Student: The target is a GNAT family N-acetyltransferase from Actinomycetes, with this sequence: MTVSLAPMPASALAAWVRVQRAAYISDRMRAGDDEAAATRTADASYETYFPDGSPAAGHDVLSVLDGGRPVGSLWLGPHPSDLDGVWWVWDVQIDAAERGRGLGRAAMLLAESHVRSRGGSALALNVFGFNTPARALYASLGYEPTALQLRKPL

The starting minibinder has 93 residues: SRRRLRKALERMKLMLWIMFQILFRPEDGGEVDAAADEAEQVADEIEAESPDLVEDVKIFRDFIKAAKKGDAKKAYKAYRKLRKRVKELKKQL

Modelled complex:
Amino acid sequence: MTVSLAPMPASALAAWVRVQRAAYISDRMRAGDDEAAATRTADASYETYFPDGSPAAGHDVLSVLDGGRPVGSLWLGPHPSDLDGVWWVWDVQIDAAERGRGLGRAAMLLAESHVRSRGGSALALNVFGFNTPARALYASLGYEPTALQLRKPL
Amino acid sequence: SRRRLRKALERMKLMLWIMFQILFRPEDGGEVDAAADEAEQVADEIEAESPDLVEDVKIFRDFIKAAKKGDAKKAYKAYRKLRKRVKELKKQL
Repeated sequence: MTVSLAPMPASALAAWVRVQRAAYISDRMRAGDDEAAATRTADASYETYFPDGSPAAGHDVLSVLDGGRPVGSLWLGPHPSDLDGVWWVWDVQIDAAERGRGLGRAAMLLAESHVRSRGGSALALNVFGFNTPARALYASLGYEPTALQLRKPL
Repeated sequence: SRRRLRKALERMKLMLWIMFQILFRPEDGGEVDAAADEAEQVADEIEAESPDLVEDVKIFRDFIKAAKKGDAKKAYKAYRKLRKRVKELKKQL
């Protein structure tokens, strides 16, 4: 297993953006938007981060490769609040058929090297509390909470 | 002063973070009104504590209004505008 990162090719990027945009529309509709409203929101969002179909300045969309074969993707970019030297994992995915092989760990280590080589001093992300495998992975890699959102049912 | 400028940047970065959370919380999308009410409280606090940020708080309030109306273009425009302001202030450091 030889895991590497490469810039996502333009043809793969177009398909990836289409999939991400569709997922975003679906999520907005779950949140109460009708399809037209969700589409307008998606258009505004994707104009911001993918002007003319390419990643905005400071955003990198990368293929995760296993022996040269695409097995996932990484979207890295500036921290949403523009914190100095802090990069953000905007999206990380390992294809469902490839999970359980340690590729997520390898991808995150490569993301850290990618960020470090570009002068970043930290890599940050958000993970939902229910996502126990991801939380365990990030803890094992040395990520620590900077804030916690907590809820107690009564 | 540099201390005052750093404090202003921290407050502006807090506003950006809140904007991002509202824009990128699809699982919590049905709670936009509650998030917007909380954001208005933060806007009031920042304006009271930092009168020199009144124009930046106005951008933040414009974002909140747009988000409540589902006006995504205006919401993202406000977010981009405040990000630009943060970059401009950083150059003064």

Where does it sit?

Tutor: On a site spanning the target's helical stretch from A37 to Y49, the region around R28, the H79–D84 loop, and strand residues W88 and W90. All structures and binding changes here are computed, not measured.

Student: What is the verdict on the binder edit R80G: tighter, looser or the same?

Tutor: Tighter, by prediction, so it stays. Arginine touches and hydrogen-bonds to target T48, while glycine has no lasting contact. Binder I22 gains a backbone hydrogen bond to target R28, so removing the long side chain may let the binder settle differently.

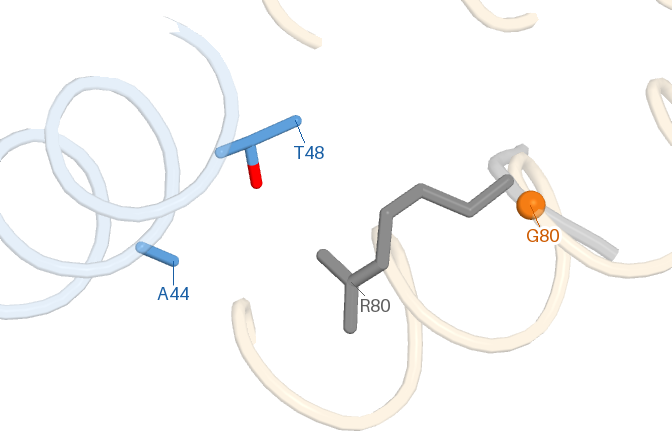
R80G beside target A44 and T48, with the old side chain gray, the new one orange and target residues blue. Only one of the repeated predictions is pictured each time, with dashes for its possible hydrogen bonds; some don't hold up in repeat predictions, and the text doesn't count them.

Student: Does the Y76V design hold on as well as before?

Tutor: No, it is predicted to hold less well, and is dropped. Tyrosine covers target A44, S45, T48 and Y49 and hydrogen-bonds to S45. Valine reaches only A44, and is probably too short for this patch.

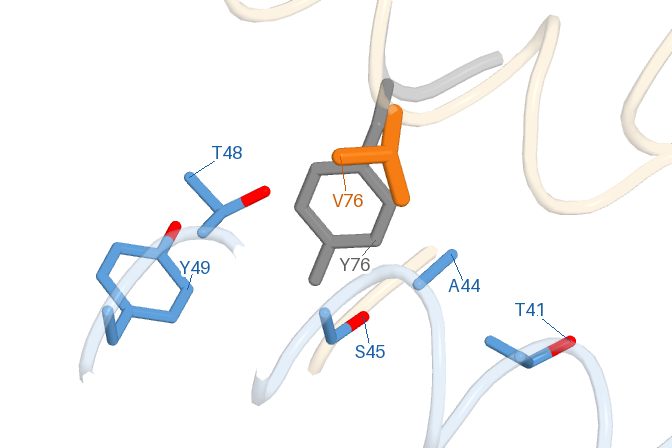
Y76V beside target A44, S45, T48 and Y49.

Student: Is the binder improved by A72V?

Tutor: It appears not; modelled binding worsens, so alanine stays. Both residues rest against target T41, but binder I22 and G70 lose backbone hydrogen bonds to target R28 and R40. The branched valine may nudge the binder away.

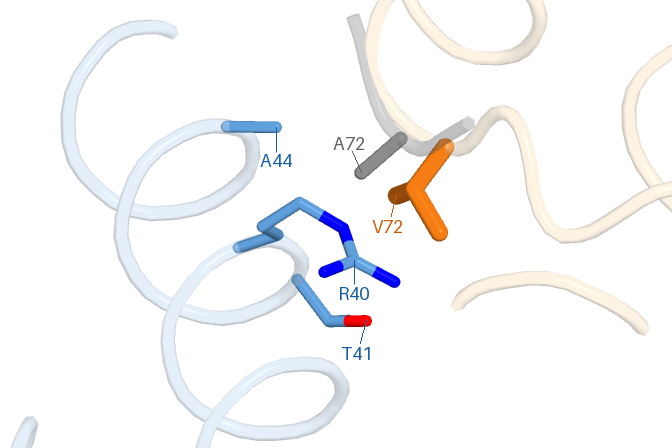
A72V beside target R40, T41 and A44.

Student: Does V32N bind less or more avidly than the best design so far?

Tutor: Far less avidly, by prediction, so it is discarded. Valine, on the binder's second helix, only grazes target R28, and the asparagine design cannot be placed reliably. So faint a contact does not explain the loss.

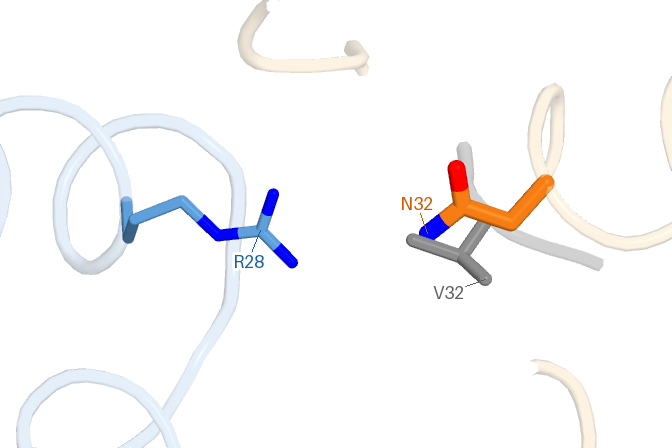
V32N beside target R28.

Student: Imagine changing only F24Q. How would affinity compare?

Tutor: Predicted affinity is much higher, and the edit is kept. Phenylalanine lies against target Y24, Y49, W75 and W90, whereas glutamine just brushes Y24 and R28. Binder K13, I22 and L23 lose backbone hydrogen bonds, but the binder's loop engages: R25 and E27 form backbone hydrogen bonds with target R28 and D33, and P26 meets target G32. The bulky ring may have prevented this arrangement.

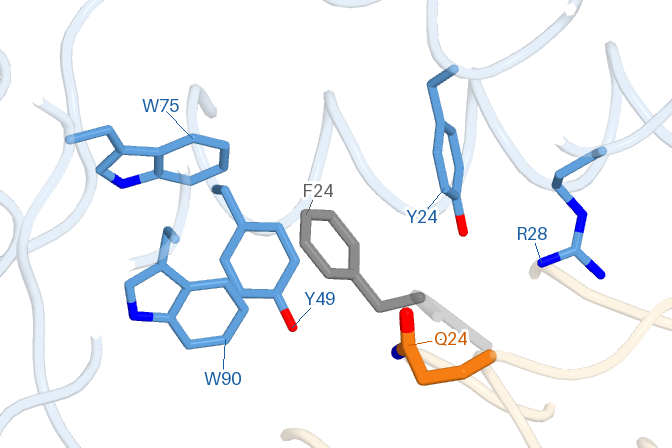
F24Q among target Y24, R28, Y49, W75 and W90.

Student: Tighter, looser or the same with K13L+P26Y?

Tutor: Much looser in the prediction, so neither stays. Binder K13 touches target L83 and forms a salt bridge with D84, while binder P26 fits against target A31 and G32. The edited design has no dependable placement. Lost charge, a crowded loop or both could be responsible.

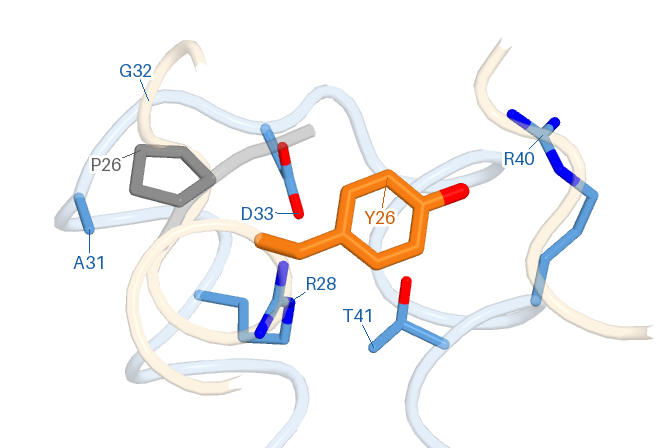
P26Y laid onto the earlier design's pose, near target R28, A31, G32 and D33.

Student: Does R25L+I64L hold on as well as before?

Tutor: Yes, about as well by prediction, and the pair is not adopted. Binder position 25 keeps its backbone hydrogen bond to target R28, which plausibly needs no particular side chain. Neither residue at binder position 64 makes lasting contact.

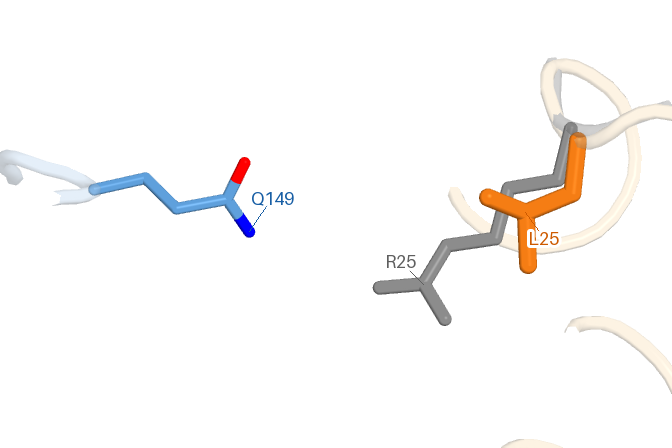
R25L with target Q149.

Student: Is Y76E an improvement?

Tutor: It appears not; computed binding worsens sharply, so tyrosine stays. Glutamate still meets target A44 and S45 but misses T48 and Y49. Together with valine, this suggests that the patch prefers a broad aromatic ring.

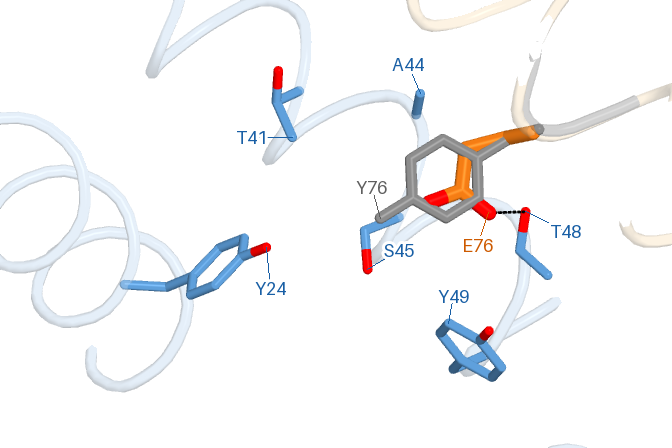
Y76E beside target A44, S45, T48 and Y49.

Student: Would L16G+F20E bind less or more avidly?

Tutor: Far less avidly, the prediction says, and both are dropped. Binder L16 leans on target S81, and binder F20 on target P80, W88 and W90; afterwards no trustworthy pose emerges. Glycine can destabilize a helix and glutamate suits a nonpolar patch poorly, but their effects cannot be separated here.

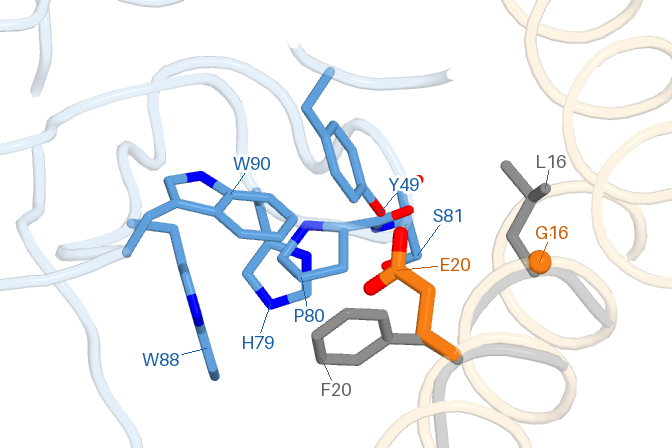
L16G+F20E laid onto the earlier design's pose, near target P80, S81, W88 and W90.

Student: Suppose the only edit is F20M. How does affinity compare?

Tutor: Expected affinity is much lower, so phenylalanine remains. Methionine keeps target P80 but loses W88 and W90. Being hydrophobic seems insufficient; those tryptophans probably favor another ring.

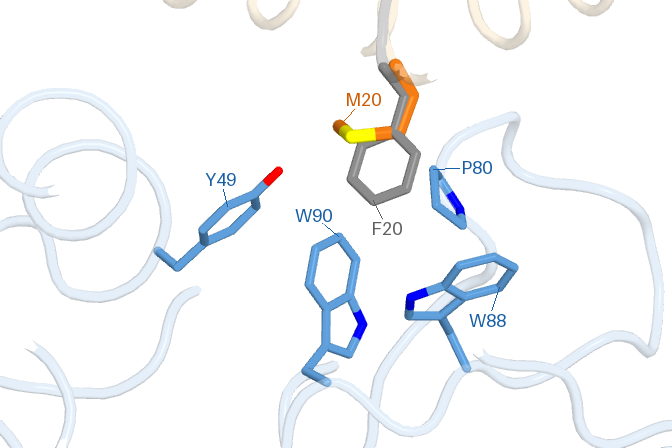
F20M beside target Y49, P80, W88 and W90.

Student: What is the verdict on K13Q+K87R?

Tutor: Predicted binding is tighter, and both carry forward. Binder Q13 gives up lysine's salt bridge to target D84 and keeps touching target L83, while adding hydrogen bonds involving the backbone at target S81 and D82. Binder position 87 only skims target D82 either way. The contacts point toward glutamine, though neither edit is isolated.

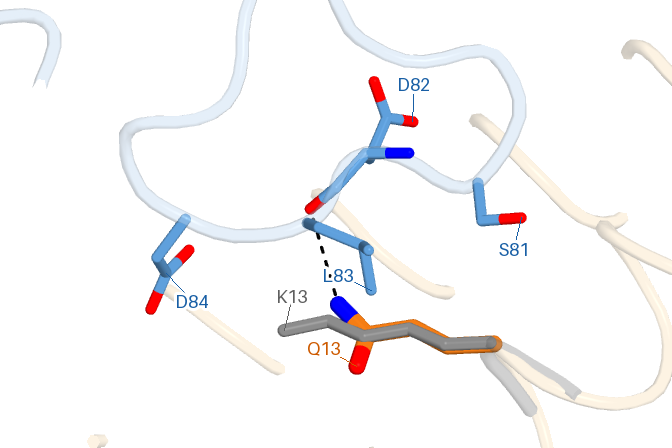
K13Q beside target S81, D82, L83 and D84.

Student: Does Q13R+W17F hold on as well as that?

Tutor: No, its modelled hold is weaker, so it is set aside. Arginine retains glutamine's partners and adds a salt bridge to target D84. Phenylalanine keeps target H79 and S81 but loses tryptophan's contact with W88. That loss may outweigh the bridge, although either edit could be at fault.

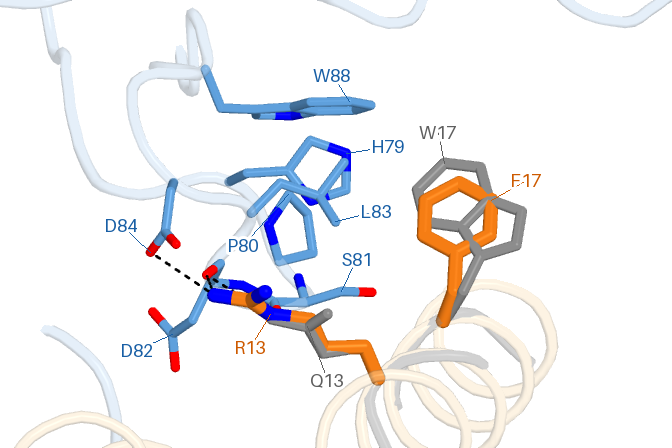
Q13R+W17F beside the target's H79–D84 loop and W88.

Student: Does Q24K improve the binder?

Tutor: Apparently not; predicted binding weakens, and glutamine stays. Glutamine lightly touches target Y24 and R28, and lysine just as lightly R28 and N126. A positive charge near R28 may be unwelcome, though these sparse contacts settle little.

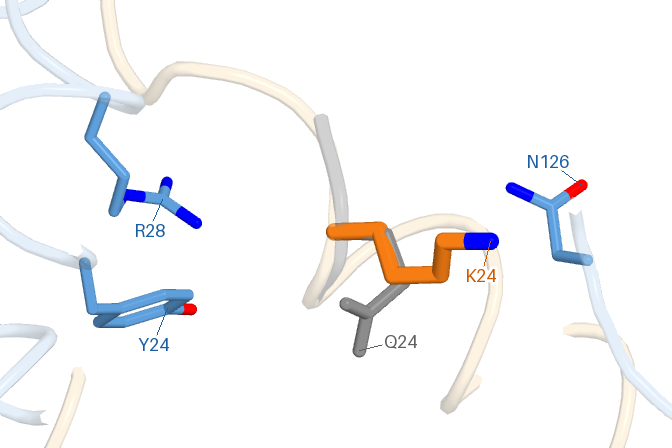
Q24K beside target Y24, R28 and N126.

Student: Does A8R bind less or more avidly than the best design so far?

Tutor: About equally, by prediction, so it is not kept. Neither side chain has a stable target contact. Binder R87 gains a salt bridge to target D82, without evident benefit.

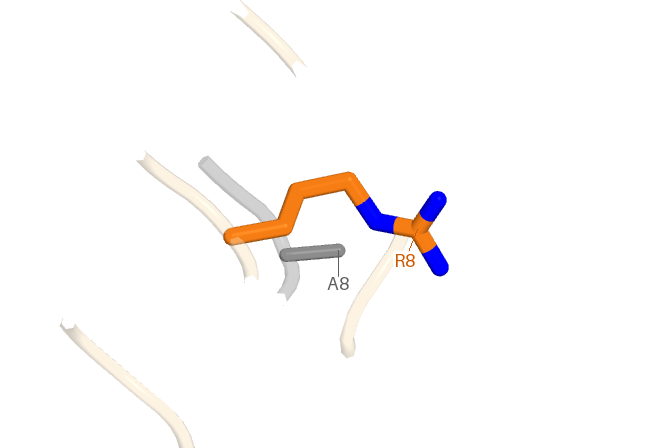
A8R, with no target residue close enough to draw.

Student: Imagine a design differing only by R25L+R83L. How would affinity compare?

Tutor: Computed affinity is higher, and both are kept. Binder L25 preserves the backbone hydrogen bond to target R28. Binder L83 rests against target D82 in place of arginine's salt bridge, while binder R87 and K90 now pair with that aspartate. Leucine may make room for them, but R83L is never tried alone.

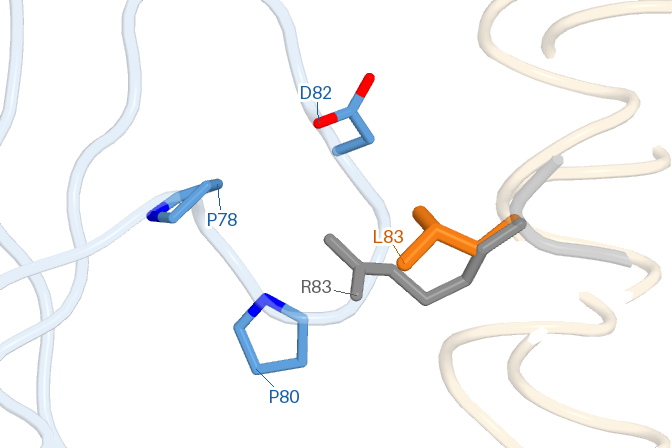
Binder R83L beside target P78, P80 and D82.

Student: Which design is best overall?

Tutor: The one carrying K13Q+F24Q+R25L+R80G+R83L+K87R, predicted to bind far better than the start, with a confidently modelled interface: SRRRLRKALERMQLMLWIMFQILQLPEDGGEVDAAADEAEQVADEIEAESPDLVEDVKIFRDFIKAAKKGDAKKAYKAYGKLLKRVRELKKQL

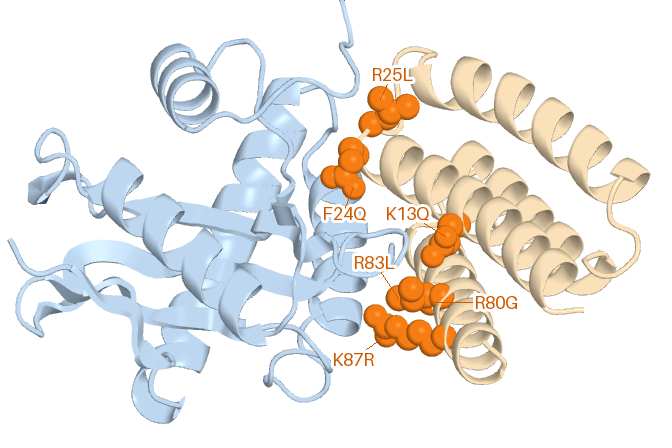
The final complex, with the target pale blue, the binder pale orange and side chains that differ from the start as orange spheres.

Student: What does this target want from a binder?

Tutor: The predictions favor aromatic anchors: binder F20 against target P80 and W90, Y76 across the target helix from A44 to Y49, and, less certainly, W17 against target H79 and W88. They favor small residues at binder positions 72 and 80, and neutral, polar glutamine at 24, with the following loop lying along target R28 to D33.

At the target's S81–D84 stretch, they favor binder Q13 for hydrogen bonds and binder L83 beside positively charged R87 and K90, though that evidence comes from paired edits. They argue against removing the rings at binder positions 20 and 76, enlarging 72, placing phenylalanine or lysine at 24, or putting asparagine at 32.